# A nanobody against the helical face of RutR

A methionine on one of the target's helices offers a flexible, oily patch amid charged glutamates and lysines. That target is RutR, an HTH-type transcriptional regulator from Eubacteriales, and the binder is a nanobody. All structures here are models, so every effect on binding is a prediction rather than a measurement.

Target sequence: MSERECHTSVKERIINIALEEFAQNGYQSASTNVICKKAKVSKGLLYHYYGSKENLYLSVLRYFIDEFKENITIYIEDSNKKGIDYISEYFNAKFKFFGENPQYSKLVLNLLLNNNIEGAEILANEFEEYNNVLLYEIIKNIDFNPKFNRNKAFELIVMIGSKLEEKHMKDIESKDKHIVIEEFRKDHKIMLEMVFEGIDK

Starting nanobody: QVQLQESGGGLVQPGGSLRLSCAASGSFLSGYIAGWYRQAPGKQREPVAISLYSSLVEYAEPVKGRFTISRDNAQNKVYLQMNSLKPEDTAVYYCWLRSLAYGTDSWGQGTQVTVSS

A model of the two together, with the target as the first chain:
Amino acid sequence: MSERECHTSVKERIINIALEEFAQNGYQSASTNVICKKAKVSKGLLYHYYGSKENLYLSVLRYFIDEFKENITIYIEDSNKKGIDYISEYFNAKFKFFGENPQYSKLVLNLLLNNNIEGAEILANEFEEYNNVLLYEIIKNIDFNPKFNRNKAFELIVMIGSKLEEKHMKDIESKDKHIVIEEFRKDHKIMLEMVFEGIDK
Amino acid sequence: QVQLQESGGGLVQPGGSLRLSCAASGSFLSGYIAGWYRQAPGKQREPVAISLYSSLVEYAEPVKGRFTISRDNAQNKVYLQMNSLKPEDTAVYYCWLRSLAYGTDSWGQGTQVTVSS
């Protein structure tokens, strides 16, 4: 029955289950036996596709990075918005992505803790560089009031986004995820509007 | 920029507990990844615990289940509760922040933790 329901590739099933295992337990404590059991595949098949636990981990990281890029890049490349709407779309896309996939947030932290795996370090650097370029592209299109320091304005925008992510992410596992994502979207837009329009007449 | 000051280190017997505190000044903890690193004599500095949000935390394997990182954004402080301490936990412990805006690291001066009979 479950194998006949698989419109998803066996490799994709393995990757998603492995991702959960690595995110929850970290690289060292993650179990390929548990992965095989949950994915309903033999150890022989898992090692046929991936070769080793380390290669499986690197494949999981590659999968995560590619998913992140695909889900975020669309908003940057297709956006004809400017100013606060452009910033809002970026933060909304990011919050939606991690809100729907909390295992990805844990995987990011695992990367920071497991920097001794060479292939993982390379992928972590790629991920950081992508985020730096992406945020820079968003910010460079803002025509800031020249009497204010641009770096301070940039820091403020990041602080607001990060604080609101923290505020709303507390609810992501205890409430309907669609509601939490929408509450974040509304809260973030209001906060950005106050910053860009000013709150003092 | 942000300045960090640790406190709460000291000498403790095996099985004991300590709570480290890190006070941040010059900026708010929002917009930073926060963490604790340690360096034992003759070894490289290694990560111990990392926090992105109050509820999004991870730990190095040797300390899982024994150490708890927490942050209080209102007081601008980061904590490390260390339970069931072992001689192997003897190290200088450093508070660490990474700016989400710039990716730059800030370090405290370190606080000595010694686990000995």

Numbering runs sequentially along each chain, not by an antibody scheme. Each mutant is made from and compared with the parent, the best design up to that point.

## The CDR2 and CDR3 loops

Q: What does Tyr53→Phe + Ala101→Val do to affinity?

A: It sharply lowers predicted affinity. In the parent, CDR2's Tyr53 hydrogen-bonds to target Glu165 and packs against it and Glu166, while CDR3's Ala101 rests on target Phe154 and Val158. The mutant has no reliable pose. Either the missing hydroxyl or valine's extra bulk could be responsible.

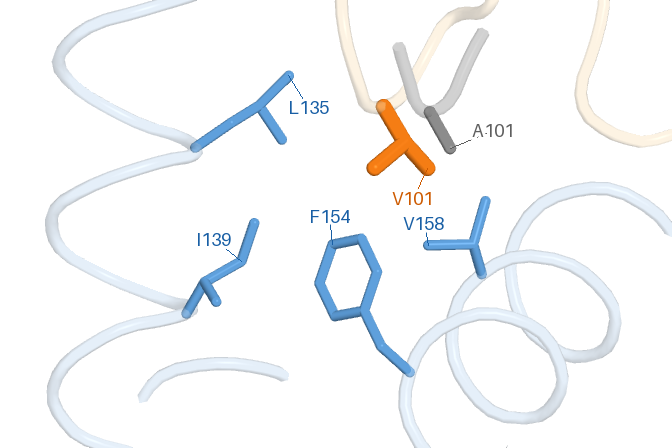
Ala101→Val beside target Leu135, Ile139, Phe154 and Val158, with the old side chain gray, the new one orange and target residues blue. These views use one predicted model apiece and draw its polar contacts as dashes; only those that persist from model to model count as bonds in the text.

Q: Is Ser54→Thr better or worse at binding than the parent?

A: It is predicted to be far worse. CDR2's Ser54 hydrogen-bonds to target Glu166 through both backbone and side chain. Threonine keeps a hydroxyl, yet the model cannot place the mutant confidently, so its added methyl may crowd the loop.

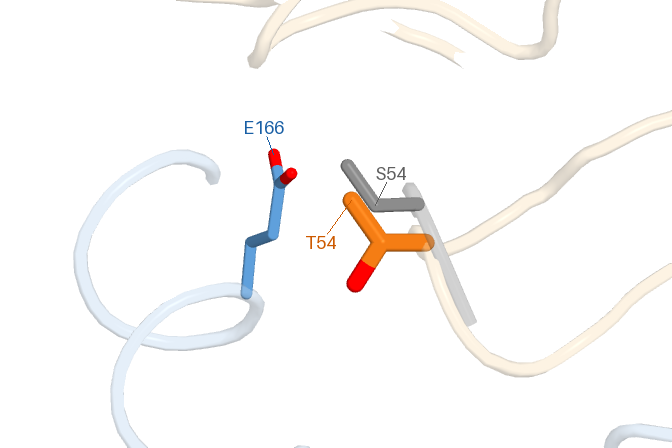
Ser54→Thr beside target Glu166.

Q: How should I feel about Ser54→Tyr + Tyr59→Gln?

A: Wary, since binding is expected to worsen greatly. The pair replaces the serine bonded to target Glu166 and a CDR2 tyrosine that only grazes target Leu113, and no dependable pose emerges. Crowding at position 54 would fit the threonine result, though Gln59 may contribute.

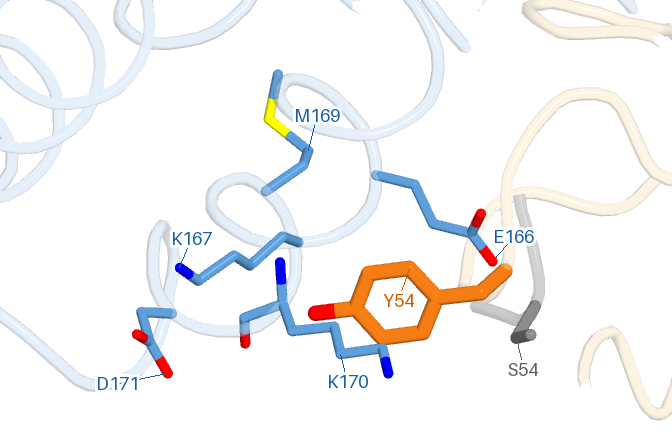
Ser54→Tyr laid onto the parent's pose, near target Glu166, Lys167, Met169, Lys170 and Asp171.

Q: Consider Tyr53→Ser + Tyr102→Ile. Does it raise, lower or preserve binding?

A: It lowers modelled binding steeply. In the parent, CDR3's Tyr102 lies against target Phe154 and Glu155 and hydrogen-bonds to the backbone of Asn151. Serine probably cannot reach target Glu165 as Tyr53 does, and isoleucine lacks a flat ring. The pose becomes uncertain, and the two effects cannot be separated.

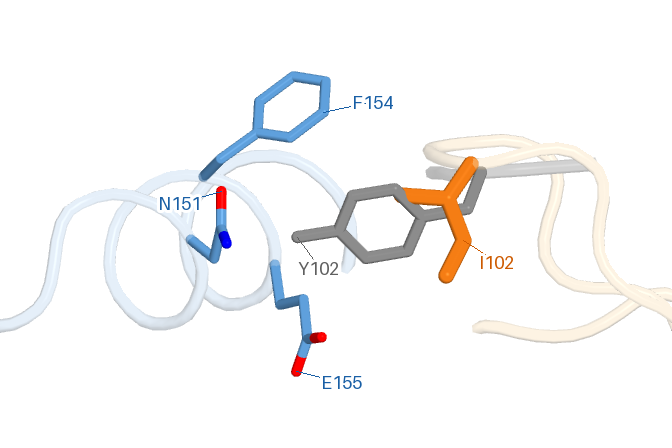
Tyr102→Ile laid onto the parent's pose, near target Asn151, Phe154 and Glu155.

Q: Does Ile33→Phe + Tyr102→Ile represent an improvement?

A: No, it is a large predicted regression, with no trustworthy pose. CDR1's Ile33 only brushes target Leu112, while Tyr102 sits against target Phe154 and Glu155. Both mutants carrying Ile102 fare badly, which casts suspicion on it, but neither tests it alone.

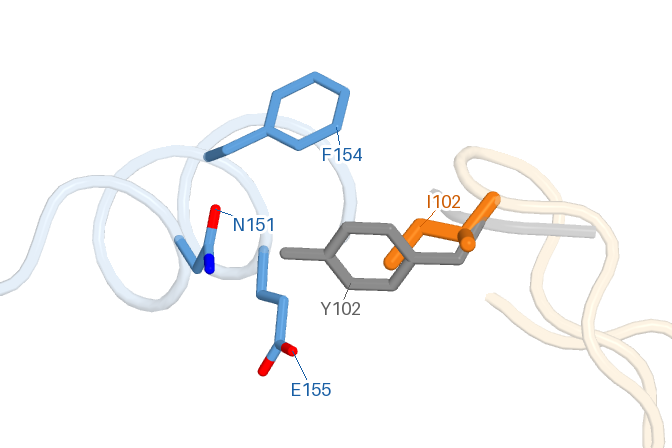
Tyr102→Ile, from the mutant with Ile33→Phe, laid onto the parent's pose near target Asn151, Phe154 and Glu155.

Q: Does Tyr53→Phe alone make the binder stick better?

A: No, computed binding is much worse and the pose is unresolved. Only the hydroxyl is removed, which suggests that its hydrogen bond to target Glu165 is important. This mutation could account for the first mutant's result, leaving Ala101→Val unjudged.

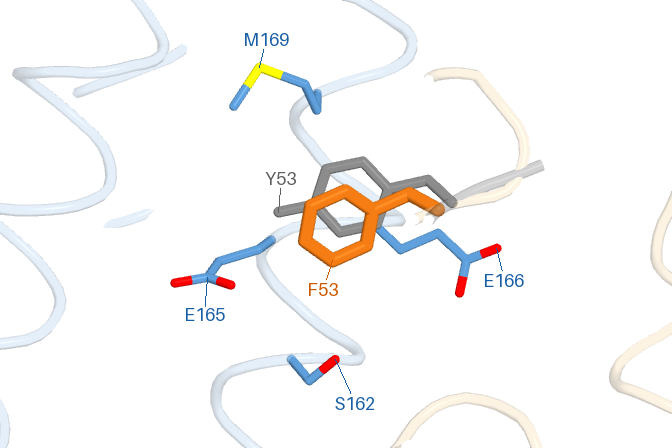
Tyr53→Phe laid onto the parent's pose, near target Ser162, Glu165, Glu166 and Met169.

Q: What does Glu58→Arg do to affinity?

A: Predicted affinity drops heavily. CDR2's Glu58 forms a salt bridge with target Lys106 and packs against Leu109 and Leu113. Arginine would put a positive charge beside that lysine, plausibly explaining why no convincing complex appears.

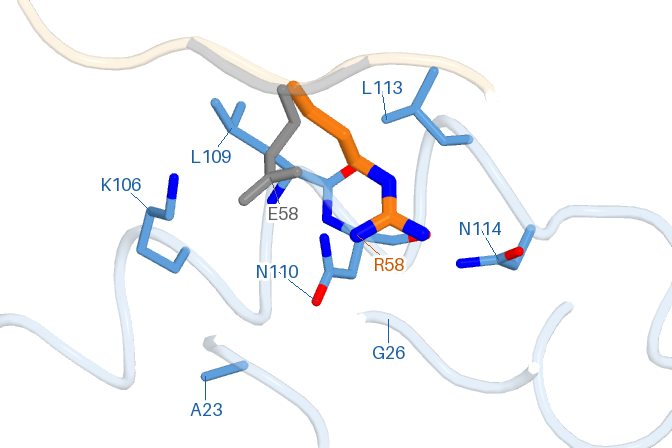
Glu58→Arg laid onto the parent's pose, near target Ala23, Gly26, Lys106, Leu109, Asn110, Leu113 and Asn114.

## CDR1 and the methionine

Q: Is Phe28→Arg better or worse at binding than the parent?

A: Far worse, by prediction. CDR1's Phe28 leans on target Met159, whose sulfur-containing side chain suits an aromatic partner. Arginine trades that nonpolar ring for a charge, and the mutant's position on the target is unclear.

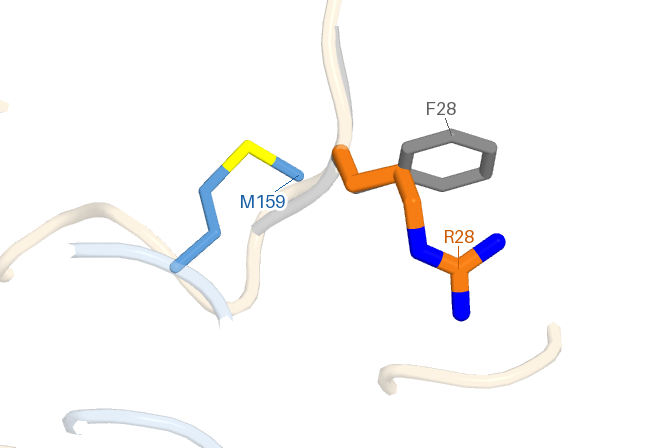
Phe28→Arg laid onto the parent's pose, near target Met159.

Q: How should I feel about Phe28→Gln?

A: Doubtful, as modelled binding falls a long way. The ring on target Met159 is again gone, and no firm pose results. Because glutamine is neutral, losing the ring explains both position 28 mutants better than charge does.

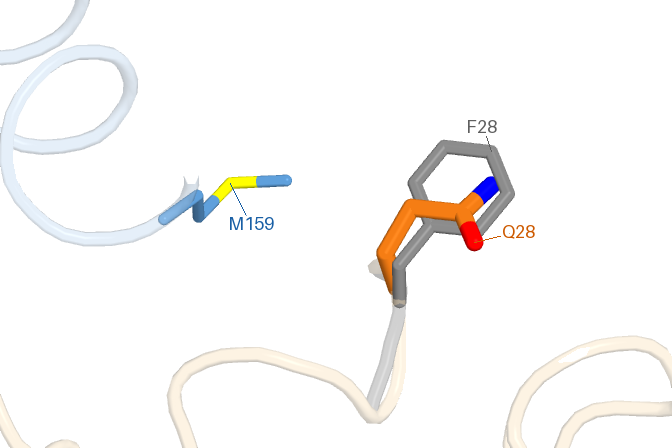
Phe28→Gln laid onto the parent's pose, near target Met159.

## CDR3 and its CDR2 neighbors

Q: Consider Tyr102→Phe. Does it raise, lower or preserve binding?

A: It raises predicted binding greatly, and this mutant becomes the parent. The hydrogen bond to target Asn151's backbone disappears, but the ring now packs against that residue as well as Phe154 and Glu155. Framework Asn73 also loses its hydrogen bond to target Glu166. The ring appears to be what matters at position 102, and the hydroxyl may cost more to bury than its bond repays.

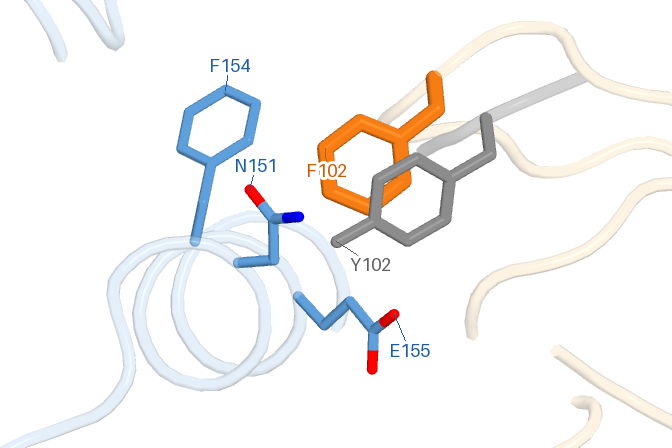
Tyr102→Phe beside target Asn151, Phe154 and Glu155.

Q: Does Glu58→Pro represent an improvement?

A: No, the model shows a severe regression and no credible pose. Proline cannot keep the salt bridge to target Lys106, and may distort the backbone by target Leu109 and Leu113. Together with the arginine result, this suggests that the acid is needed.

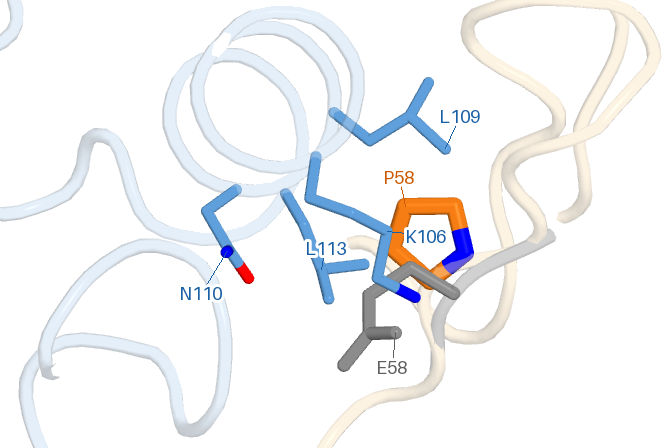
Glu58→Pro laid onto the parent's pose, near target Lys106, Leu109, Asn110 and Leu113.

Q: Does Ser55→Thr + Leu100→Arg make the binder stick better?

A: Yes, predicted binding improves, and both mutations carry forward. In CDR2, Thr55 lightly touches target Glu166, where serine had no steady contact. In CDR3, Arg100 skims target Leu135, Val158 and Ser162 just as leucine did. Elsewhere, binder Ile50 gains packing on target Leu109, and binder Leu52 on Val108 and Leu109. The benefit may come from CDR2 settling more snugly, but neither mutation can claim it alone.

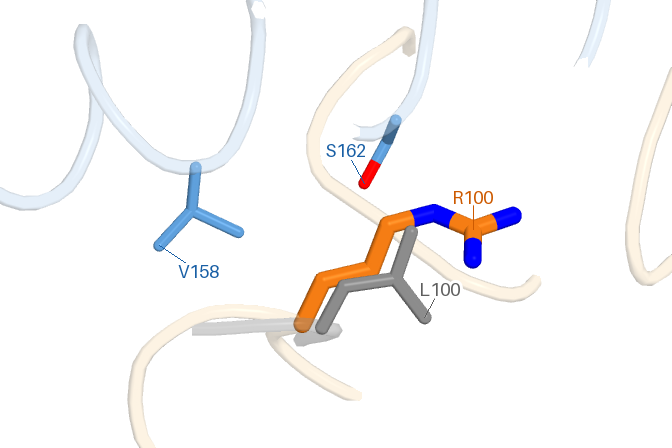
Leu100→Arg beside target Val158 and Ser162.

Q: What does Trp96→Met do to affinity?

A: It cuts computed affinity drastically, leaving the pose undetermined. Trp96, at the base of CDR3, has only a glancing contact with target Leu112, too little to explain this. Its large ring may instead support the binder's own loops.

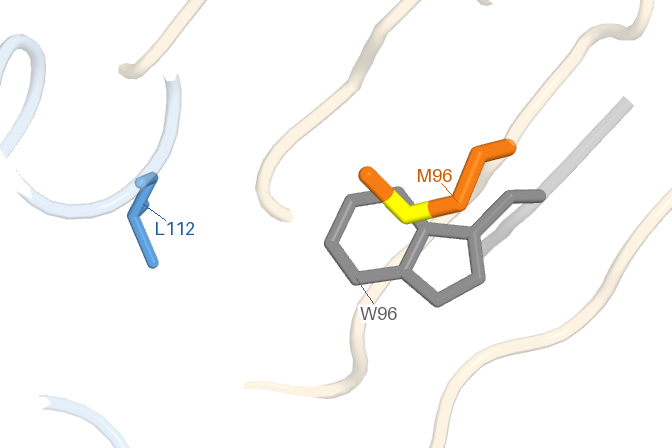
Trp96→Met laid onto the parent's pose, near target Leu112.

## The edges of the interface

Q: Is Ser30→Asp better or worse at binding than the parent?

A: It is predicted to be better, and becomes the parent. CDR1's Ser30 makes only faint contact with target Met159. Aspartate packs against that methionine and forms a salt bridge with target Lys163, a charge pairing that probably underlies the gain.

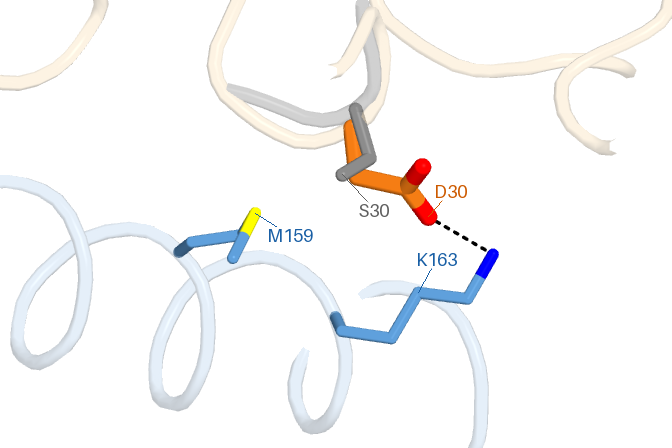
Ser30→Asp beside target Met159 and Lys163.

Q: How should I feel about Tyr59→Met + Arg100→Leu?

A: Cautious, since binding is expected to weaken. Met59 grazes target Leu113 as tyrosine did, and the restored Leu100 keeps the same light contacts as arginine. Binder Leu52, however, loses its packing on target Val108. That hints at an indirect effect on CDR2, from either mutation or both.

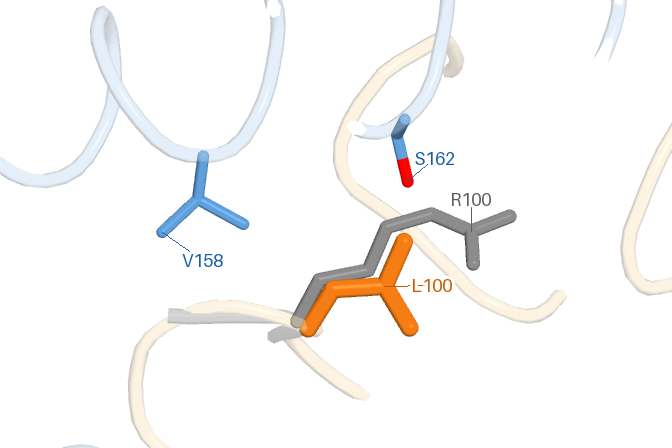
Arg100→Leu beside target Val158 and Ser162.

## What this target wants

The best design carries Ser30→Asp + Ser55→Thr + Leu100→Arg + Tyr102→Phe. It is predicted to bind far better than the starting nanobody, with a confidently modelled interface.

Final nanobody: QVQLQESGGGLVQPGGSLRLSCAASGSFLDGYIAGWYRQAPGKQREPVAISLYSTLVEYAEPVKGRFTISRDNAQNKVYLQMNSLKPEDTAVYYCWLRSRAFGTDSWGQGTQVTVSS

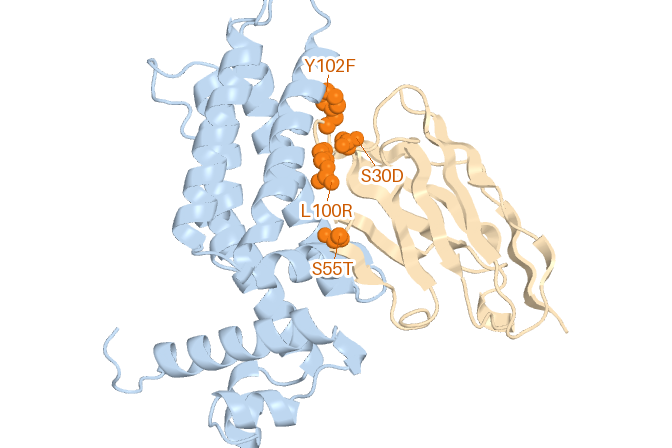
The final complex, with the target pale blue, the binder pale orange and side chains that differ from the start as orange spheres.

The predictions favor nonpolar rings at binder positions 28 and 102, against target Met159 and Phe154 respectively. They favor acids at 30 and 58 to meet target Lys163 and Lys106, a tyrosine at 53 whose hydroxyl reaches target Glu165, and a small serine at 54 beside target Glu166.

Binder Ile50, Leu52 and Leu56 cover the target's hydrophobic patch around Leu109, and binder Arg98 pairs with target Glu128, though none of these four is varied here. Thr55 and Arg100 are favored as a pair.

The models argue against polar replacements for Phe28, extra bulk at 54, losing the acid at 58 and swapping Trp96 for methionine despite its slight contact. Hydroxyls need judging site by site: removing one is predicted to hurt greatly at 53 and help greatly at 102.